Designing a nanobody against ribosomal protein eL20

The starting design is a 126-residue nanobody that settles into no reliable position on its target, large ribosomal subunit protein eL20 from a Candidatus Bathyarchaeota archaeon. All structures and binding effects described here are computed, not measured.

Target sequence: METLNVKVFRVAGEVRKPTTKIRFNLRVRSVKAEDAVEQVLSELGGRYKAKRFEIKIERVEEEPQQP

Starting nanobody: QVQLVESGGGPVEAGGSLRLSCAASGRTAGNANMAWFRQAPGKEREFLSVLFWKINFTSIADSVKGRFTMSRDPAKITVYLQMNGLKPEDTAVYYCAAKGNSAYWNVRDPDDYDDWGQGTQVTVSS

Residues are numbered sequentially along each chain, without an antibody numbering scheme. Every swap is in the binder, and each mutant is built on and compared with the current lead, the best design so far.

1. What does G100R/N106E do to the starting design? Binder Gly100 and Asn106 lie in the CDR3 loop and have no dependable contacts to begin with. Predicted affinity increases, and this mutant becomes the current lead. The new Glu106 lies against target Arg59 and forms a salt bridge with it, while Arg100 finds no consistent partner. The charge pair probably helps anchor the loop, though neither swap is tested alone.

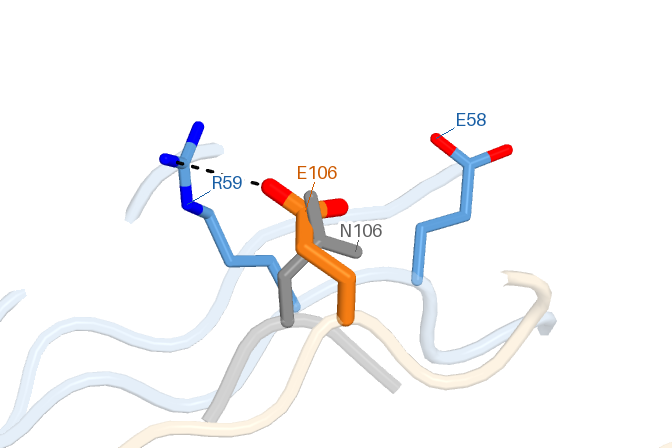
N106E beside target Glu58 and Arg59, with the old side chain gray, the new one orange and target residues blue. The close-ups each come from a single predicted structure, whose polar contacts are dashed; the text follows the consensus of the predictions, so the two can differ.

2. How does F57Y/S59R, in the CDR2 loop, compare? Binder Phe57 rests on target Leu41, Arg52 and Ile57, while Ser59 only grazes target Ile55, Lys56 and Ile57. The result is a large predicted gain, and both swaps are kept. Tyr57 retains the Leu41 and Ile57 packing and hydrogen-bonds to the backbone of target Ile55 and Ile57. Binder Arg59 lies along target Lys56, bonds to the Ile57 backbone and pairs with Glu58. These links to a target strand seem to outweigh two lost bonds to Lys56 and some nearby like charges, including target Arg16 beside the new arginine.

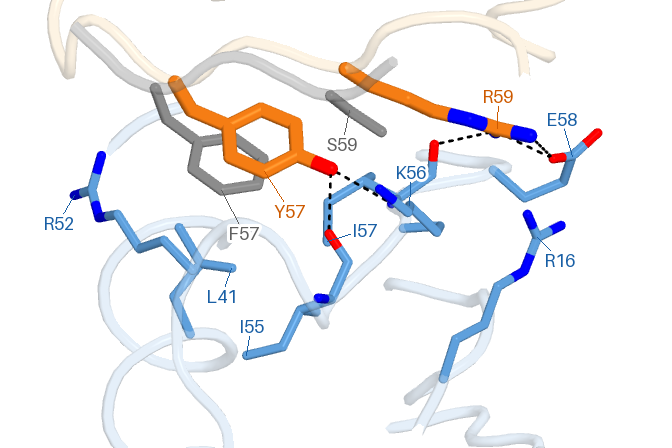
F57Y/S59R with target Arg16, Leu41, Arg52 and Ile55 through Glu58.

3. What follows from Y57K/A103P? Binder Tyr57 supplies the packing and hydrogen bonds just described, and Ala103 in CDR3 bonds backbone to backbone with target Glu62. Predicted affinity decreases sharply, so the current lead stands. No reliable pose remains. Lysine lacks the ring and hydroxyl, while proline constrains the backbone and removes its NH, so either could be responsible.

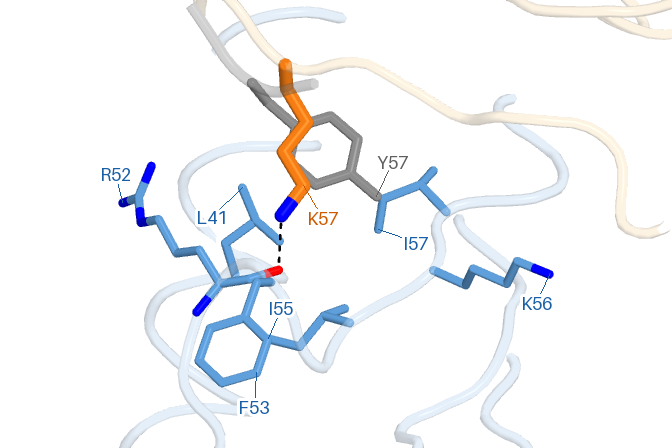
Y57K with target Leu41, Arg52, Phe53 and Ile55 through Ile57.

4. Where does K54G/Y57L/A103G leave the design? Binder Lys54 in CDR2 touches target Glu34 and forms a salt bridge with Asp35; Tyr57 and Ala103 hold the target as before. The combination is computed to be highly unfavorable and is dropped. The binder has no settled placement. Leucine is hydrophobic but cannot hydrogen-bond through its side chain, and two glycines may loosen the loops.

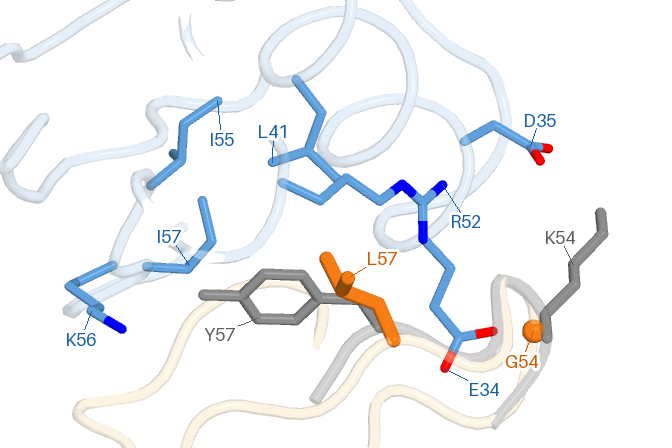
Y57L and K54G laid onto the current lead's pose, near target Glu34, Asp35, Leu41 and Ile57.

5. What is the effect of I55H/R59L/S102R? Binder Ile55 in CDR2 sits on target helix residues Val37 and Glu38, with its backbone bonded to target Arg52. Binder Arg59 pairs with target Glu58, and Ser102 in CDR3 brushes target Ala33 and Val60 through Glu62. A large predicted loss rules this mutant out. Its position becomes uncertain, plausibly because leucine cannot make the salt bridge and the other two side chains fit poorly.

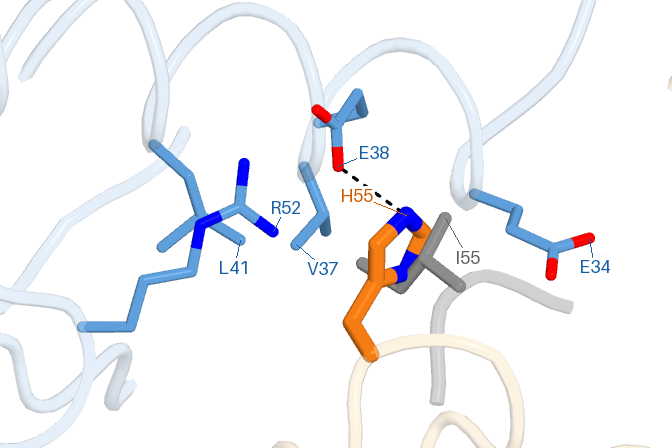
I55H with target Glu34, Val37, Glu38, Leu41 and Arg52.

6. How does the binder respond to I55Y/A103L/V107L? Its Ile55 covers target Val37 and Glu38, and Ala103 bonds to target Glu62. Its Val107 in CDR3 rests on target Glu58 and shares a backbone hydrogen bond with it. The swaps are predicted to be severely damaging and are discarded. No dependable complex emerges. All three add bulk, so crowding is a possible cause.

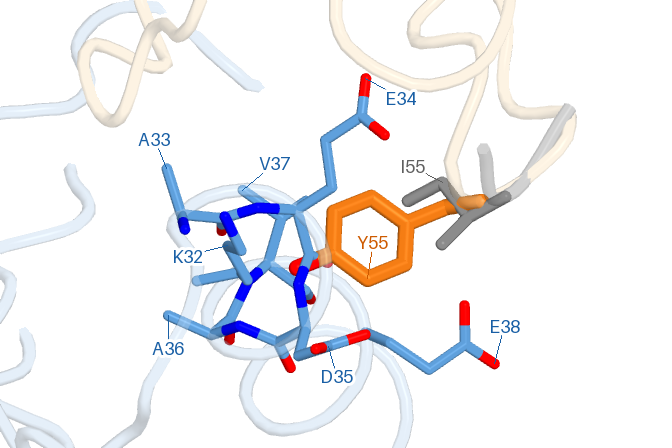
I55Y laid onto the current lead's pose, beside target Lys32 through Glu38.

7. What happens with Y57R/A103T? Binder Tyr57 packs on target Leu41 and Ile57 and bonds to the strand, while Ala103 pairs with the backbone of target Glu62. Predicted affinity decreases steeply, leaving the current lead in place. The pose is again undefined. Arginine brings charge to a partly hydrophobic patch near target Arg52, and branched threonine may disturb CDR3.

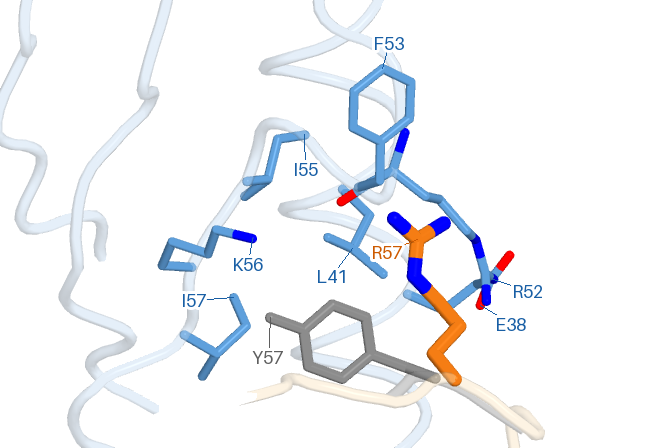
Y57R laid onto the current lead's pose, near target Glu38, Leu41, Arg52 and Ile57.

8. What comes of F52W/I55L/Y104S? In CDR2, binder Phe52 touches target Val37, Ile57 and Val60, and binder Ile55 touches Val37 and Glu38. In CDR3, Tyr104 leans on target Arg59 and Glu61. The mutant is computed to be favorable and becomes the current lead. Trp52 keeps Val37 and Ile57, Leu55 keeps its predecessor's contacts, and Ser104 hardly meets the target. Elsewhere, binder Tyr57 gains packing on target Arg52, Ser102 replaces Asn33 in bonding to target Glu34, and binder Arg59 is no longer close to target Arg16. The fit may improve through these shifts, but no single swap can be credited.

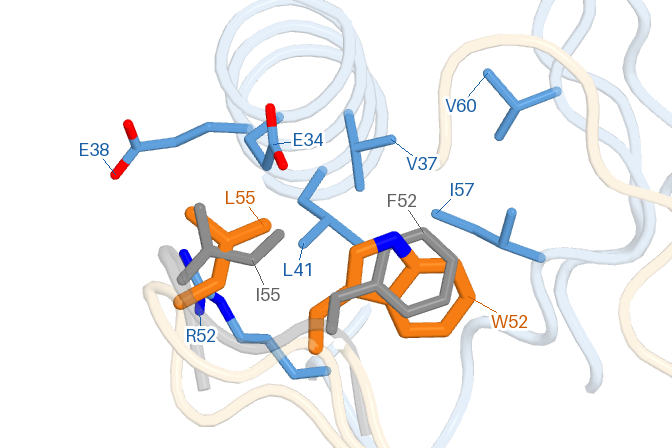
I55L and F52W with target Val37, Glu38, Leu41, Ile57 and Val60.

9. How does W52G/L55P/R59S fare? Binder Trp52 and Leu55 share target Val37, and binder Arg59 grips target Lys56 through Glu58. The predicted loss is large, and none of the swaps is retained. The binder lacks a stable placement, probably because the mutant strips away a large ring and a salt bridge while constraining CDR2 with proline.

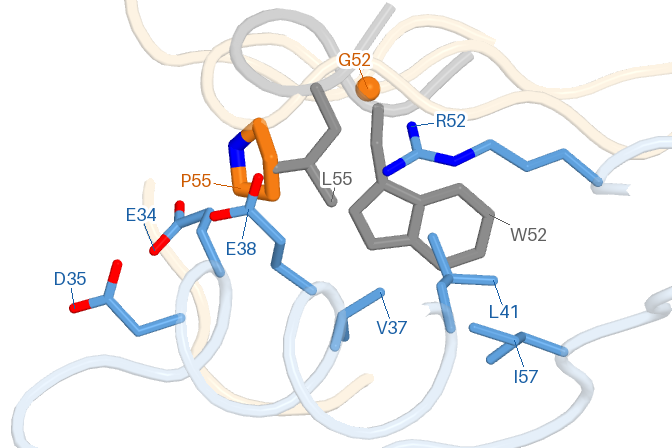
L55P and W52G laid onto the current lead's pose, near target Val37, Glu38, Leu41 and Ile57.

10. What does L55V/R59S/S104Y change? Binder Leu55 covers target Val37 and Glu38, binder Arg59 bonds to target Ile57 and Glu58, and Ser104 skims target Val60 and Glu61. Predicted affinity decreases greatly, and the current lead stays. A pose survives, but Val55 misses target Val37, Ser59 keeps only Lys56, and Trp52 trades Ile57 for Val60. Tyr104 packs on target Glu61 and Glu62 and bonds to the latter's backbone, which apparently cannot offset the CDR2 losses.

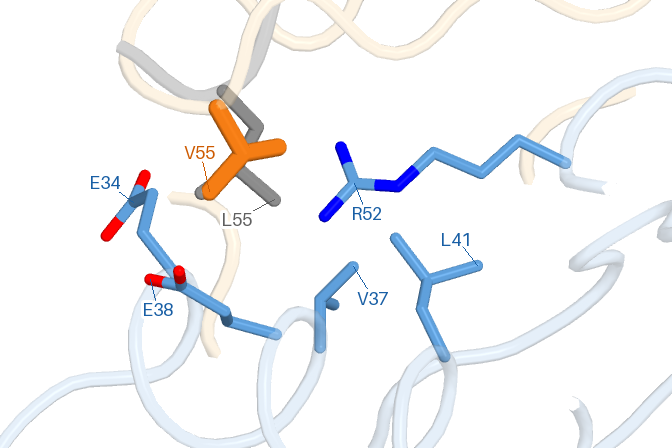
L55V with target Glu34, Val37, Glu38, Leu41 and Arg52.

11. What do two asparagines, S102N/V107N, do in CDR3? Binder Ser102 hydrogen-bonds to target Glu34, and Val107 lies on target Glu58, joined through their backbones. The pair is predicted to be very damaging and is set aside. There is no trustworthy pose. Asparagine may be too long to copy serine's bond, and it favors strand geometry less than valine does.

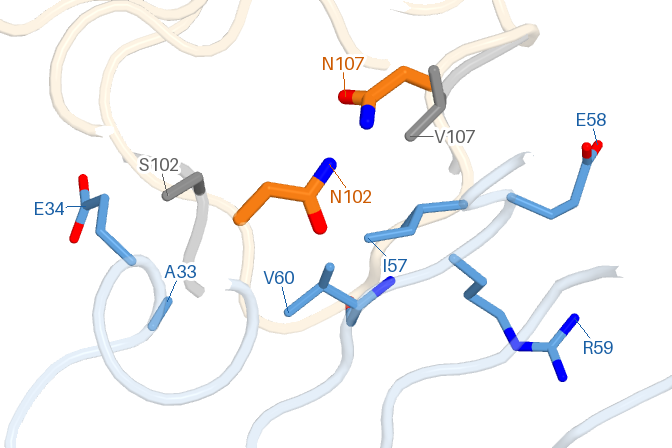
V107N and S102N laid onto the current lead's pose, near target Ala33, Glu34 and Ile57 through Val60.

12. How does W52F/R59S, which restores two starting residues, perform? Binder Trp52 rests on target Val37 and Ile57, while binder Arg59 engages target Lys56, Ile57 and Glu58. It brings a predicted loss and is not adopted. Phe52 touches the same residues as tryptophan, but Ser59 merely brushes target Ile55 and Lys56. The missing salt bridge and hydrogen bond are the likelier cause, although ring size may matter too.

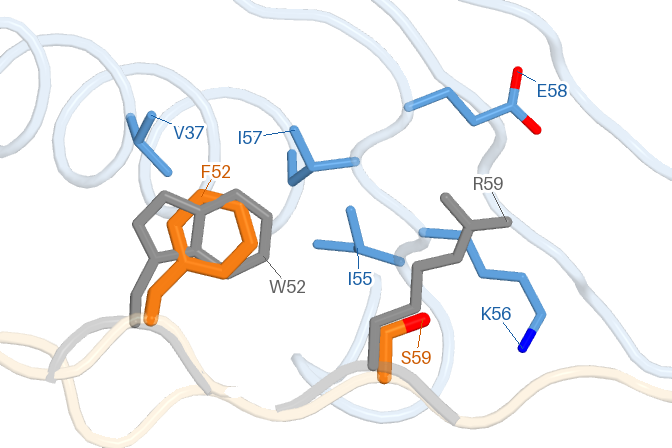
R59S and W52F with target Val37 and Ile55 through Glu58.

13. What results from Y57S/R59G/A103S? Binder Tyr57 and Arg59 both bond to the backbone of target Ile57, and Ala103 to that of target Glu62. These swaps are computed to be strongly unfavorable, so the current lead holds. No clear binding position is found. Serine and glycine are presumably too short to reach the strand as tyrosine and arginine do.

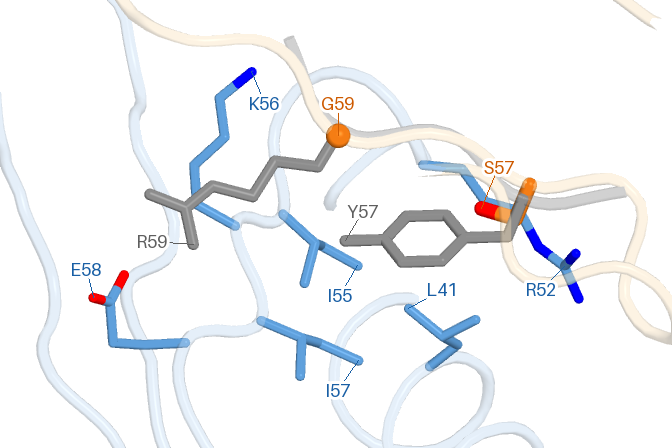
Y57S and R59G laid onto the current lead's pose, near target Leu41, Arg52 and Ile55 through Glu58.

14. What about L55D/S102T/E106H? Binder Leu55 sits on target Val37 and Glu38, Ser102 bonds to target Glu34, and Glu106 pairs with target Arg59. Predicted affinity decreases heavily, and the mutant is rejected. The complex is no longer well defined. Aspartate would put negative charge beside target Glu38, and histidine cannot supply the charge that complements target Arg59; both may contribute.

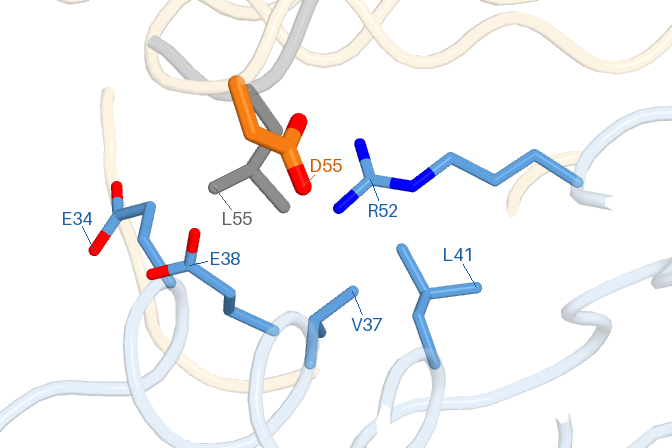
L55D laid onto the current lead's pose, near target Glu34, Val37, Glu38 and Arg52.

15. Where does L55N/Y57M take the design? Binder Leu55 covers target Val37 and Glu38, while Tyr57 touches target Leu41, Arg52 and Ile57 and bonds to the strand. A large predicted loss leaves the current lead unchanged. The mutant has no reliable orientation. Asparagine is probably too polar for Val37, and methionine offers neither tyrosine's flat ring nor its hydroxyl.

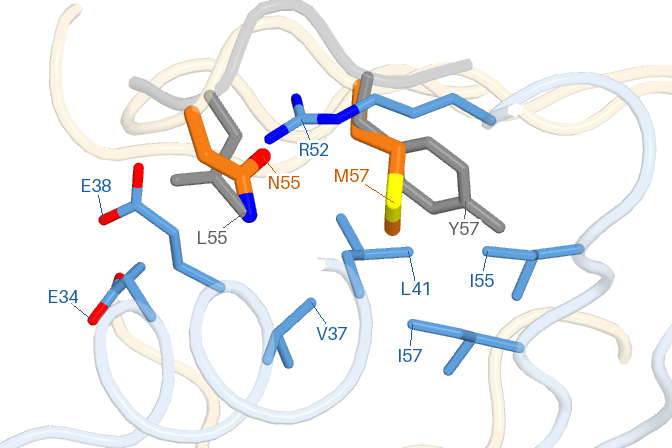
Y57M and L55N laid onto the current lead's pose, near target Val37, Glu38, Leu41 and Ile57.

16. How does L55I/R59S turn out? Binder Leu55 packs on target Val37 and Glu38 and bonds through its backbone to Arg52; binder Arg59 holds target Lys56 through Glu58. The mutant is computed to be unfavorable and is not kept. Binder Ile55 preserves the packing but loses the Arg52 bond, Ser59 touches only target Lys56, and Tyr57 loses its bond to target Ile57. Losing these polar links likely costs more than Trp52 recovers by touching target Val60.

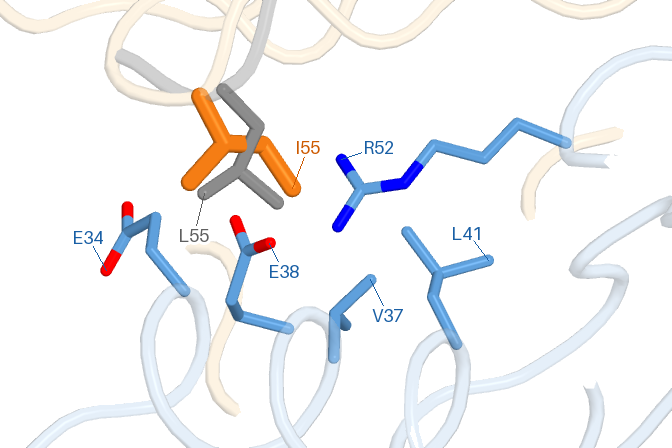
L55I with target Glu34, Val37, Glu38, Leu41 and Arg52.

The best design overall is mutant 8, which carries F52W/I55L/F57Y/S59R/G100R/Y104S/N106E. It has a well-defined modelled interface and a large predicted gain over the start.

Final sequence: QVQLVESGGGPVEAGGSLRLSCAASGRTAGNANMAWFRQAPGKEREFLSVLWWKLNYTRIADSVKGRFTMSRDPAKITVYLQMNGLKPEDTAVYYCAAKRNSASWEVRDPDDYDDWGQGTQVTVSS

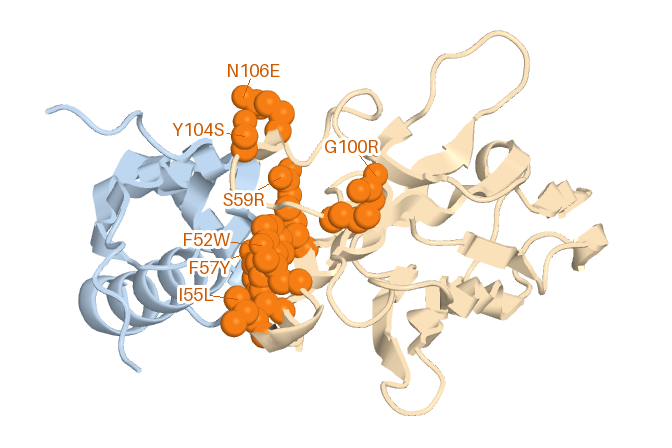
The whole final complex, with the target pale blue, the binder pale orange and the side chains that differ from the start shown as orange spheres.

Against this target, the predictions favor a CDR2 that covers the patch formed by target Val37, Leu41 and Ile57. That means an aromatic at binder position 52, leucine or perhaps isoleucine at 55, and tyrosine at 57, where it both packs and hydrogen-bonds to the target backbone. Binder position 59 suits arginine, which reaches the backbone of target Ile57 and the charge of Glu58.

They also favor a CDR3 that runs along the target strand, with the backbones of binder Ala103, Trp105 and Val107 bonded to target Glu62, Val60 and Glu58. A small serine at binder position 102 meets target Glu34. Complementary charges complete the interface: binder Glu106 with target Arg59, binder Arg108 with target Glu58, and binder framework Asp62 with target Arg16.

Because the swaps always come in groups, the warnings for individual positions are inferences. The predictions argue against replacing binder Tyr57, shortening binder Arg59, putting polar residues, rings or proline at binder position 55, and altering binder Ala103 or Val107.